# Side-chain swaps in a nanobody against a cytochrome c domain

The target is a cytochrome c domain-containing protein from Rhodospirillales.

Target sequence: MALSALFLTSGAALAQQGSAAAGKALYMRNCSGCHLASGAGGVHFGDAVSADLRAPGLETTYHHSTKLMLRAILQARDEDGKRLDQPMPAWAGKITQAQALDIISYLKTLHS

Starting nanobody, numbered sequentially along the chain: EVQLVESGGGVVQPGRSLRLSCAASGFTISDYMIHWVRQAPGKGLEWIGWINPGGFTYYNPSLKSLVTISRDDSTNTLYLQMNSLRAEDTAIYYCARAPGSPDEPDSLYWGKGTLVTVSS

Co-folded model of the target and the binder:
């Protein structure tokens, strides 16, 4: 009798963490035009300056909270809930929460 | 070589509309985020809006009802439609291309600008 062991690997763990590879493509398409390919930011749009998105500063600013970083991308609100300066848009409705997680995963690979 | 050339500027009466063009060469315009930016005499840069490769547009909220960005991929040209022009819209208008990959310089590529004067 052949014994079949059914192993269900949890795809949920990968979805919860986001994909840095998918995040890179999304970042280059949507974010690098303001924050630069490196994530360094520093581009002036009148009085507004694009934020530096590189580790460790970004994670420290958002208290290492994936929820707060998702809110920043999707709703354009900083760590205190205040609206981010233009030209940073709220990305809800343009990208999904899963795509925002992918972007966050990629951003964690960018270091100052 | 990468070039952006704005055109369509000139003198226009208040309340009129004007369409500016940004002709791109040396790259495919639909592969990049492109910005429109203006600078009024004696003032700093004011961001107008951007279009990304996916065709999403986003505008400065103070200008959103007056401007529309569009792109014609067959002519490799970006457009800025401006309506209901006012004297305060007098400025040099620039298009600026963002970098498209990590291998490109971390800087915007600017056009030469085109002057719009709104005057009666």
């Amino acid at each position: 009798m052949a014994l079949s062991a059914l192993f269900l690997t949890s795809g949920a763990a990968l979805a919860q963490q986001g994909s840095a590879a998918a995040g890179k493509a999304l970042y280059m398409r949507n974010c690098s035009g303001c924050h630069l390919a490196s994530g360094a930011g520093g581009v002036h749009f009148g009085d507004a300056v694009s934020a530096d998105l590189r580790a460790p500063g970004l994670e420290t600013t958002y208290h290492h909270s994936t929820k707060l970083m998702l809110r920043a991308i999707l709703q354009a609100r900083d760590e205190d809930g205040k609206r981010l300066d233009q030209p940073m848009p709220a990305w809800a409705g343009k990208i999904t929460q899963a795509q925002a997680l992918d972007i966050i995963s990629y951003l964690k690979t960018l270091h100052s | 070589e990468v070039q952006l050339v704005e055109s369509g500027g000139g003198v226009v009466q208040p309340g009129r509309s004007l369409r500016l063009s940004c002709a791109a060469s040396g790259f495919t315009i639909s592969d990049y985020m492109i910005h429109w930016v203006r600078q009024a005499p004696g003032k700093g840069l004011e961001w107008i809006g951007w279009i990304n490769p996916g065709g999403f547009t986003y505008y400065n909220p103070s200008l959103k009802s007056l401007v529309t960005i569009s792109r014609d991929d067959s002519t490799n040209t970006l457009y800025l439609q401006m309506n209901s022009l006012r004297a305060e819209d007098t400025a040099i208008y620039y298009c600026a291309r963002a970098p498209g990959s990590p291998d490109e310089p971390d800087s915007l590529y600017w056009g030469k600008g085109t002057l719009v004067t709104v005057s009666s």

All structures and effects on binding are computed rather than measured.

## Design 1: F56N

Phe56, in the binder's CDR2, rests against target Lys94. If F56N is applied, binding is predicted to stay about flat.

Asn56 keeps no lasting contact with the target, which suggests that the ring's contact with lysine contributes little. The starting design remains the running best.

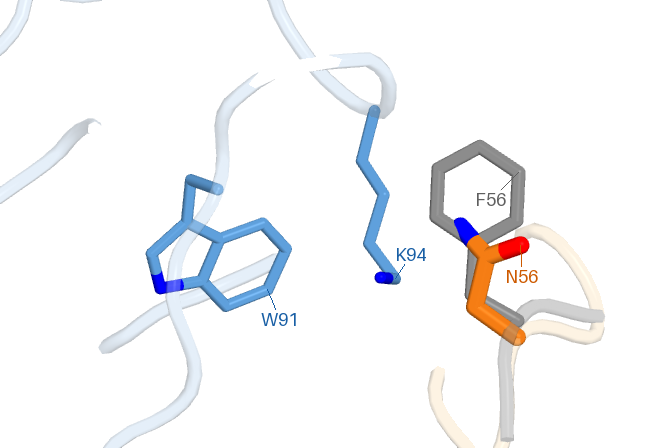
F56N, with the old side chain in gray, the new one in orange, and target Trp91 and Lys94 in blue. Each close-up shows one of several predicted models, with close polar atoms joined by dashes; some don't hold up in repeat predictions, and the text doesn't count them.

## Design 2: H35T

His35, in CDR1, hydrogen-bonds to the backbone of target Gly33 and leans on target Phe45. H35T likely makes the nanobody a tighter binder than the running best, by the prediction.

Thr35 has no steady partner, but CDR3 gains contacts: Pro99 forms a backbone hydrogen bond to target Ser32 and meets Ala37, while binder Asp106 settles against target Ser38. Binder Tyr58 and Ala98 lose some packing. In this background, the smaller side chain may give CDR3 room to seat itself. H35T carries forward.

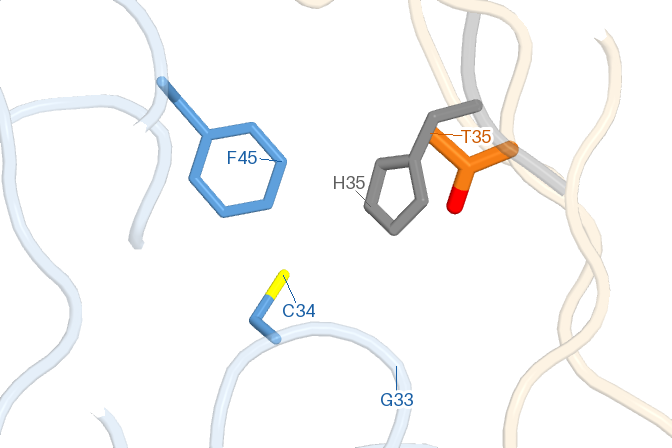
H35T beside target Gly33, Cys34 and Phe45.

## Design 3: P99R

Pro99, in CDR3, lies against target Ser32 and Ala37, with its backbone hydrogen-bonded to the serine. According to the prediction, the P99R variant binds far worse than the running best.

Arg99 only grazes target Ala37, and binder Asp106 loses its hydrogen bond to that residue's backbone. Proline's ring probably holds the loop in a shape that flexible arginine cannot maintain.

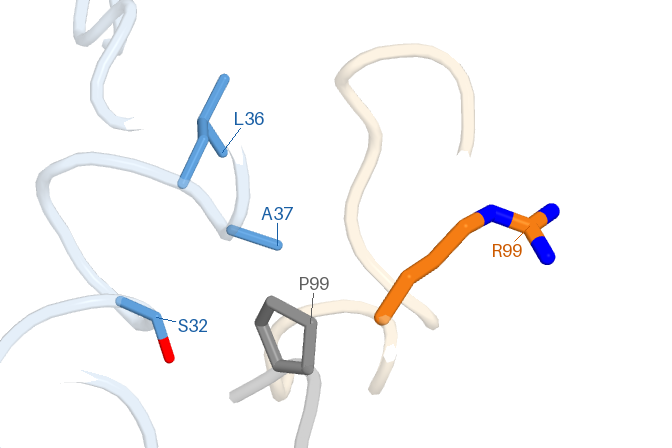
P99R with target Ser32, Leu36 and Ala37.

## Design 4: P99T+S101G

Both swaps fall in CDR3, where Pro99 engages target Ser32 and Ala37, and binder Ser101 skims target Met28 and Ala37. Should P99T+S101G be made, recognition of the target is expected to deteriorate.

Thr99 retains only a faint touch on target Ala37, Gly101 is as peripheral as the serine was, and binder Asp106 again loses its bond to Ala37. Losing proline is a plausible cause, though the added flexibility of glycine cannot be excluded.

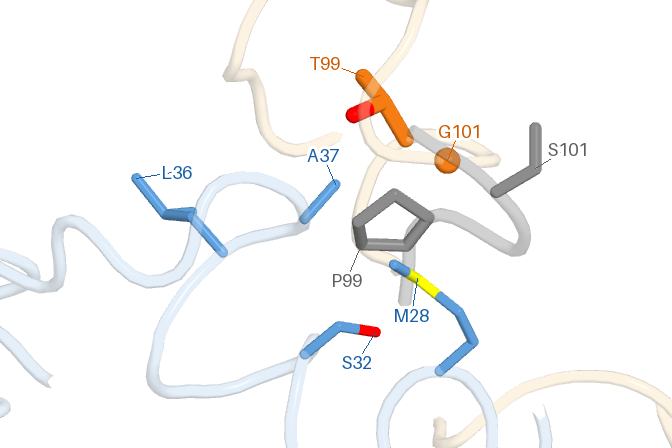
P99T+S101G near target Met28, Ser32, Leu36 and Ala37.

## Design 5: G100M

Gly100, in CDR3, makes only glancing contact with target Met28. If G100M is introduced, the predicted verdict for binding is impairment.

Met100 does nestle against target Met28, and binder Tyr58 and Ala98 regain some contact, but binder Asp106 loses its packing against target Ser38. The contacts alone do not explain the decline. The loop may depend on glycine's small size or backbone freedom.

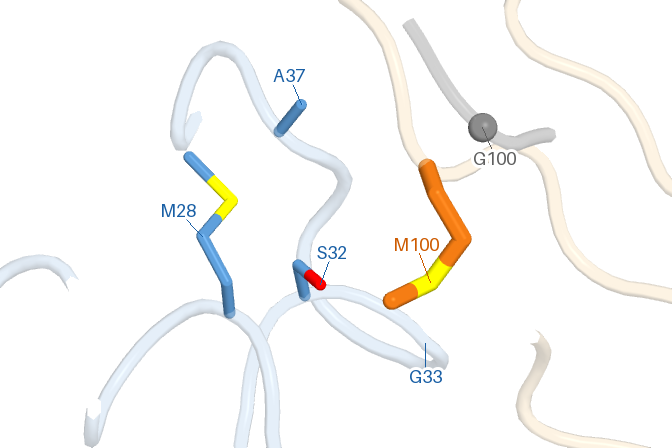
G100M with target Met28, Ser32, Gly33 and Ala37, the old binder overlaid on the new pose.

## Design 6: D106W

Asp106, in CDR3, hydrogen-bonds to the target backbone at Ala37 and Ser38 and to the Ser38 side chain, while touching Leu36 and Ser38. For the D106W variant, we'd expect binding to be much weaker than the running best's.

Trp106 lies against target Leu36 and Gly42 with none of those hydrogen bonds, and binder Pro99 loses its bond to target Ser32. A bulky ring seems a poor substitute for a carboxylate that can accept bonds from backbone amides and a hydroxyl.

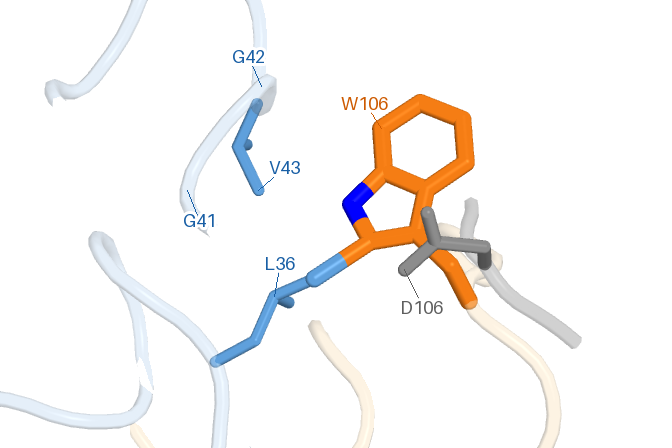
D106W with target Leu36, Gly41, Gly42 and Val43, the old binder overlaid on the new pose.

## Design 7: M33S

Met33, in the binder's CDR1, sits against target Asn30. If M33S is applied, modelled binding goes down.

The new serine trades that packing for a hydrogen bond to the backbone of target Arg29. Methionine probably fills the space better, and a new hydrogen bond may gain little when its partners must first give up water.

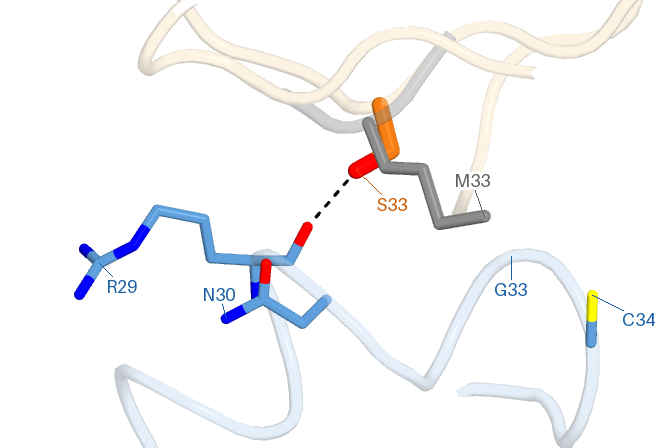
M33S among target Arg29, Asn30, Gly33 and Cys34.

## Design 8: F56L

Binder Phe56 still contacts target Lys94 in the running best. F56L likely leaves predicted binding neither tighter nor looser.

Leu56 preserves the lysine contact. Since phenylalanine, leucine and asparagine fare about alike, this position appears tolerant. The running best keeps Phe56.

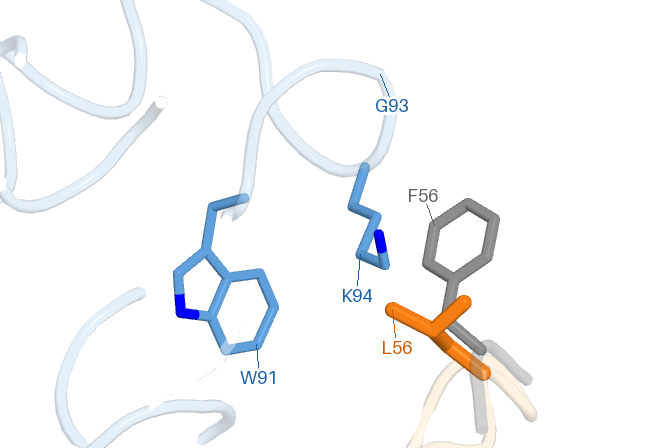
F56L beside target Trp91, Gly93 and Lys94.

## Design 9: L108S

Leu108, in CDR3, presses against target Gly33. According to the prediction, the L108S variant binds the target far worse than the running best.

Ser108 makes no persistent contact, and the backbone bond from binder Pro99 to target Ser32 disappears. The leucine may both cover the target surface and brace its own loop, jobs for which a small polar side chain is poorly suited.

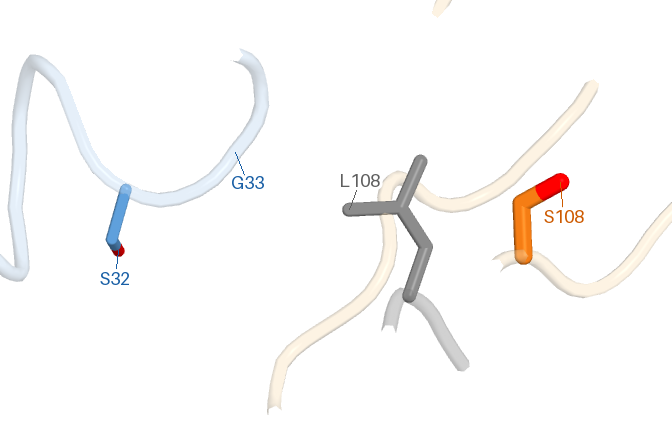
L108S next to target Ser32 and Gly33.

## Design 10: G100W+D106Y

In CDR3, Gly100 brushes target Met28, while Asp106 holds the target loop from Leu36 to Ser38. Should G100W+D106Y be made, recognition is predicted to deteriorate sharply.

The variant cannot be placed reliably on the target, so its contacts are unknown. Each position has already fared poorly with a larger side chain, and either swap could be responsible.

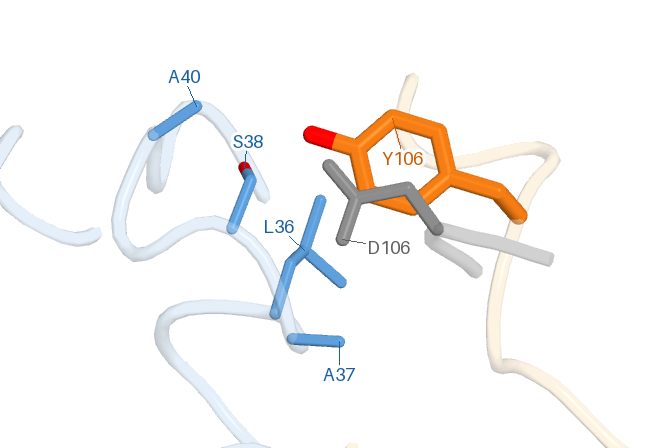
D106Y with target Leu36, Ala37, Ser38 and Ala40, the variant overlaid on the earlier design's pose.

## Design 11: F56V+P99W

Binder Phe56 meets target Lys94, and binder Pro99 meets target Ser32 and Ala37. If F56V+P99W is introduced, the computed verdict for binding is severe impairment.

No trustworthy arrangement of the complex emerges. Suspicion falls on P99W, given the tolerance at position 56 and the earlier losses without proline, but this pair does not separate the two.

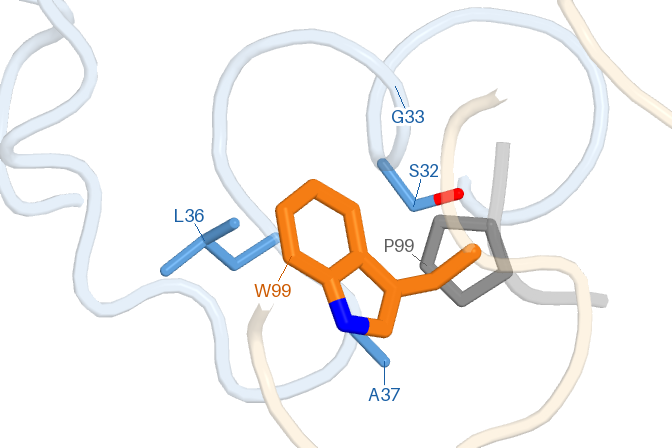
P99W with target Ser32, Gly33, Leu36 and Ala37.

## Design 12: N52L+G100Y

Asn52, in CDR2, hydrogen-bonds to target Asn30, and Gly100, in CDR3, just reaches target Met28. For the N52L+G100Y variant, we'd expect binding to be weaker than the running best's.

Leu52 contacts target Trp91 instead, while Tyr100 hardly engages Met28 despite its size. Binder Met33 loses target Asn30, and binder Pro99 loses its bond to target Ser32. The cost could come from removing a polar partner, crowding CDR3, or both.

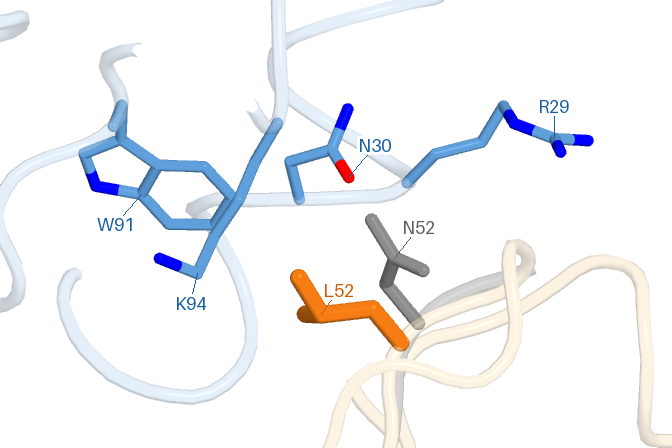
N52L among target Arg29, Asn30, Trp91 and Lys94.

## Design 13: A98G

Ala98, at the start of CDR3, lightly touches target Ser32 and Gly33. If A98G is applied, binding is predicted to go up.

Gly98 itself only skims target Gly33. The gains are elsewhere, with binder Leu108 reaching target Val43 and binder Tyr58 resting against target Gln86. Removing the methyl group may relieve crowding or let the backbone adjust. A98G joins H35T in the running best.

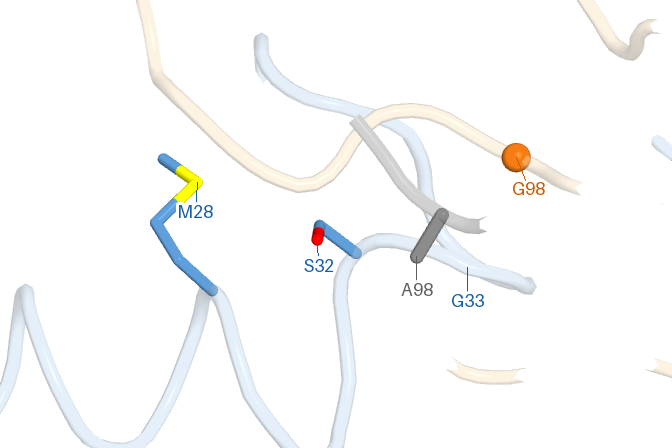
A98G near target Met28, Ser32 and Gly33.

## Design 14: T35H+F56N

Binder Thr35 has marginal contact with target Phe45, and binder Phe56 lies against target Lys94. T35H+F56N likely yields a tighter binder than the running best, as modelled.

The restored His35 again bonds to the backbone of target Gly33 and meets Phe45. Asn56 scarcely reaches target Lys94, and binder Tyr58 loses a hydrogen bond to target Gln86.

Although removing histidine helped earlier, Gly98 may now leave room for both its contacts and a well-seated CDR3. That remains an inference, since neither swap is tested alone in this background. Both carry forward.

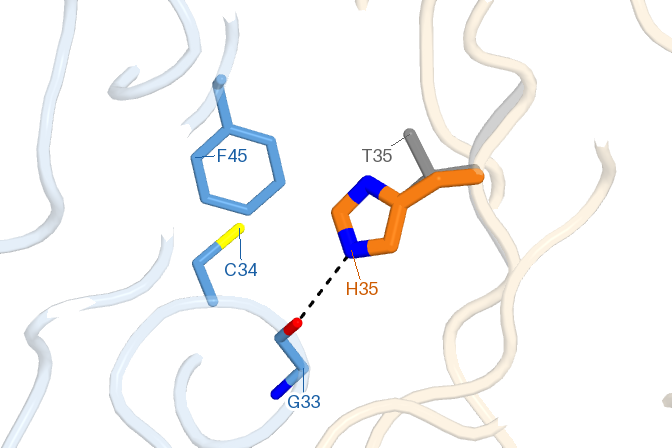
T35H beside target Gly33, Cys34 and Phe45.

## Design 15: G98Q

Binder Gly98 is in faint contact with target Gly33. According to the prediction, the G98Q variant binds far worse than the running best.

The modelled complex is too uncertain to read contacts from. Together with glycine's advantage over alanine, the result suggests there is little room for a side chain here.

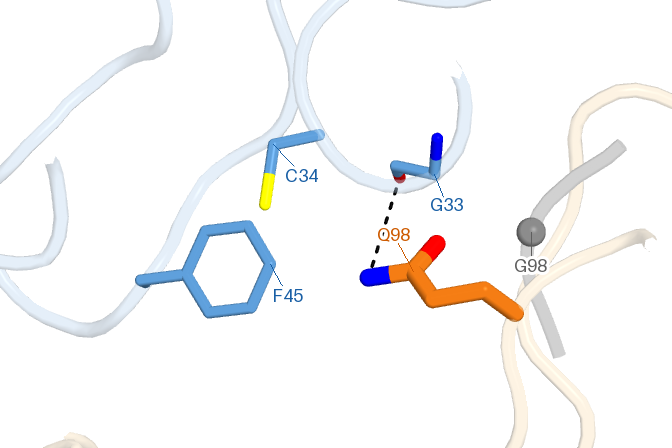
G98Q with target Gly33, Cys34 and Phe45.

## Design 16: D106I

Binder Asp106 still touches target Leu36 and hydrogen-bonds to Ala37 and Ser38. Should D106I be made, predicted recognition deteriorates greatly.

Ile106 contacts target Leu36 and Gly42, and the binder shifts. Its Leu108 picks up target Phe45, but its His35, Met33 and Pro53 lose interactions with target Gly33, Asn30 and Arg29, respectively. As with tryptophan, hydrophobic contact apparently cannot replace the polar anchor. The swap is dropped.

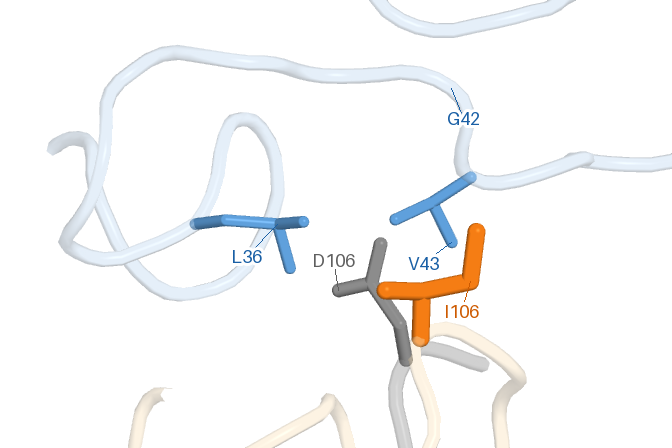
D106I with target Leu36, Gly42 and Val43, the old binder overlaid on the new pose.

## The overall best

Design 14 is the best, with predicted binding far better than the starting nanobody's. Because position 35 returns to histidine, its net change is F56N+A98G.

Final sequence: EVQLVESGGGVVQPGRSLRLSCAASGFTISDYMIHWVRQAPGKGLEWIGWINPGGNTYYNPSLKSLVTISRDDSTNTLYLQMNSLRAEDTAIYYCARGPGSPDEPDSLYWGKGTLVTVSS

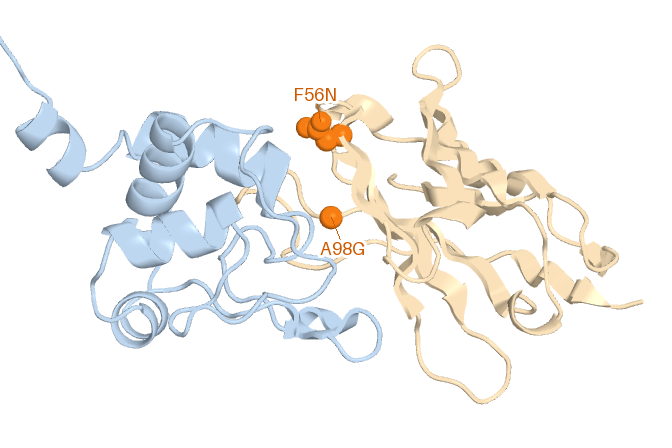
The final complex, with the target in pale blue, the binder in pale orange and the F56N+A98G positions as orange spheres.

## What this target wants from a binder

The predictions favor a CDR3 fitted closely to the target stretch from Ser32 to Ser38. On the binder, that means aspartate at 106 for hydrogen bonds, proline at 99 apparently for loop shape, hydrophobic leucine at 108, and glycine at 98 and 100.

In CDR1, they favor methionine over serine at 33. The best design pairs His35 with Gly98, while threonine does better alongside Ala98, so a swap is worth revisiting when its surroundings change. In CDR2, Asn52 supplies a polar partner for target Asn30, and position 56 is permissive. The binder's aromatic Trp47, Trp50 and Tyr58 together cover target Phe45, Gln86 to Pro89 and Trp91, though no swap tests them.

The changes to avoid, on these predictions, are bulky or hydrophobic residues at 106, replacement of Pro99, added bulk at 98 or 100, and small polar residues at 33 or 108. A new local contact often fails to help when it comes at the expense of the CDR3 fit.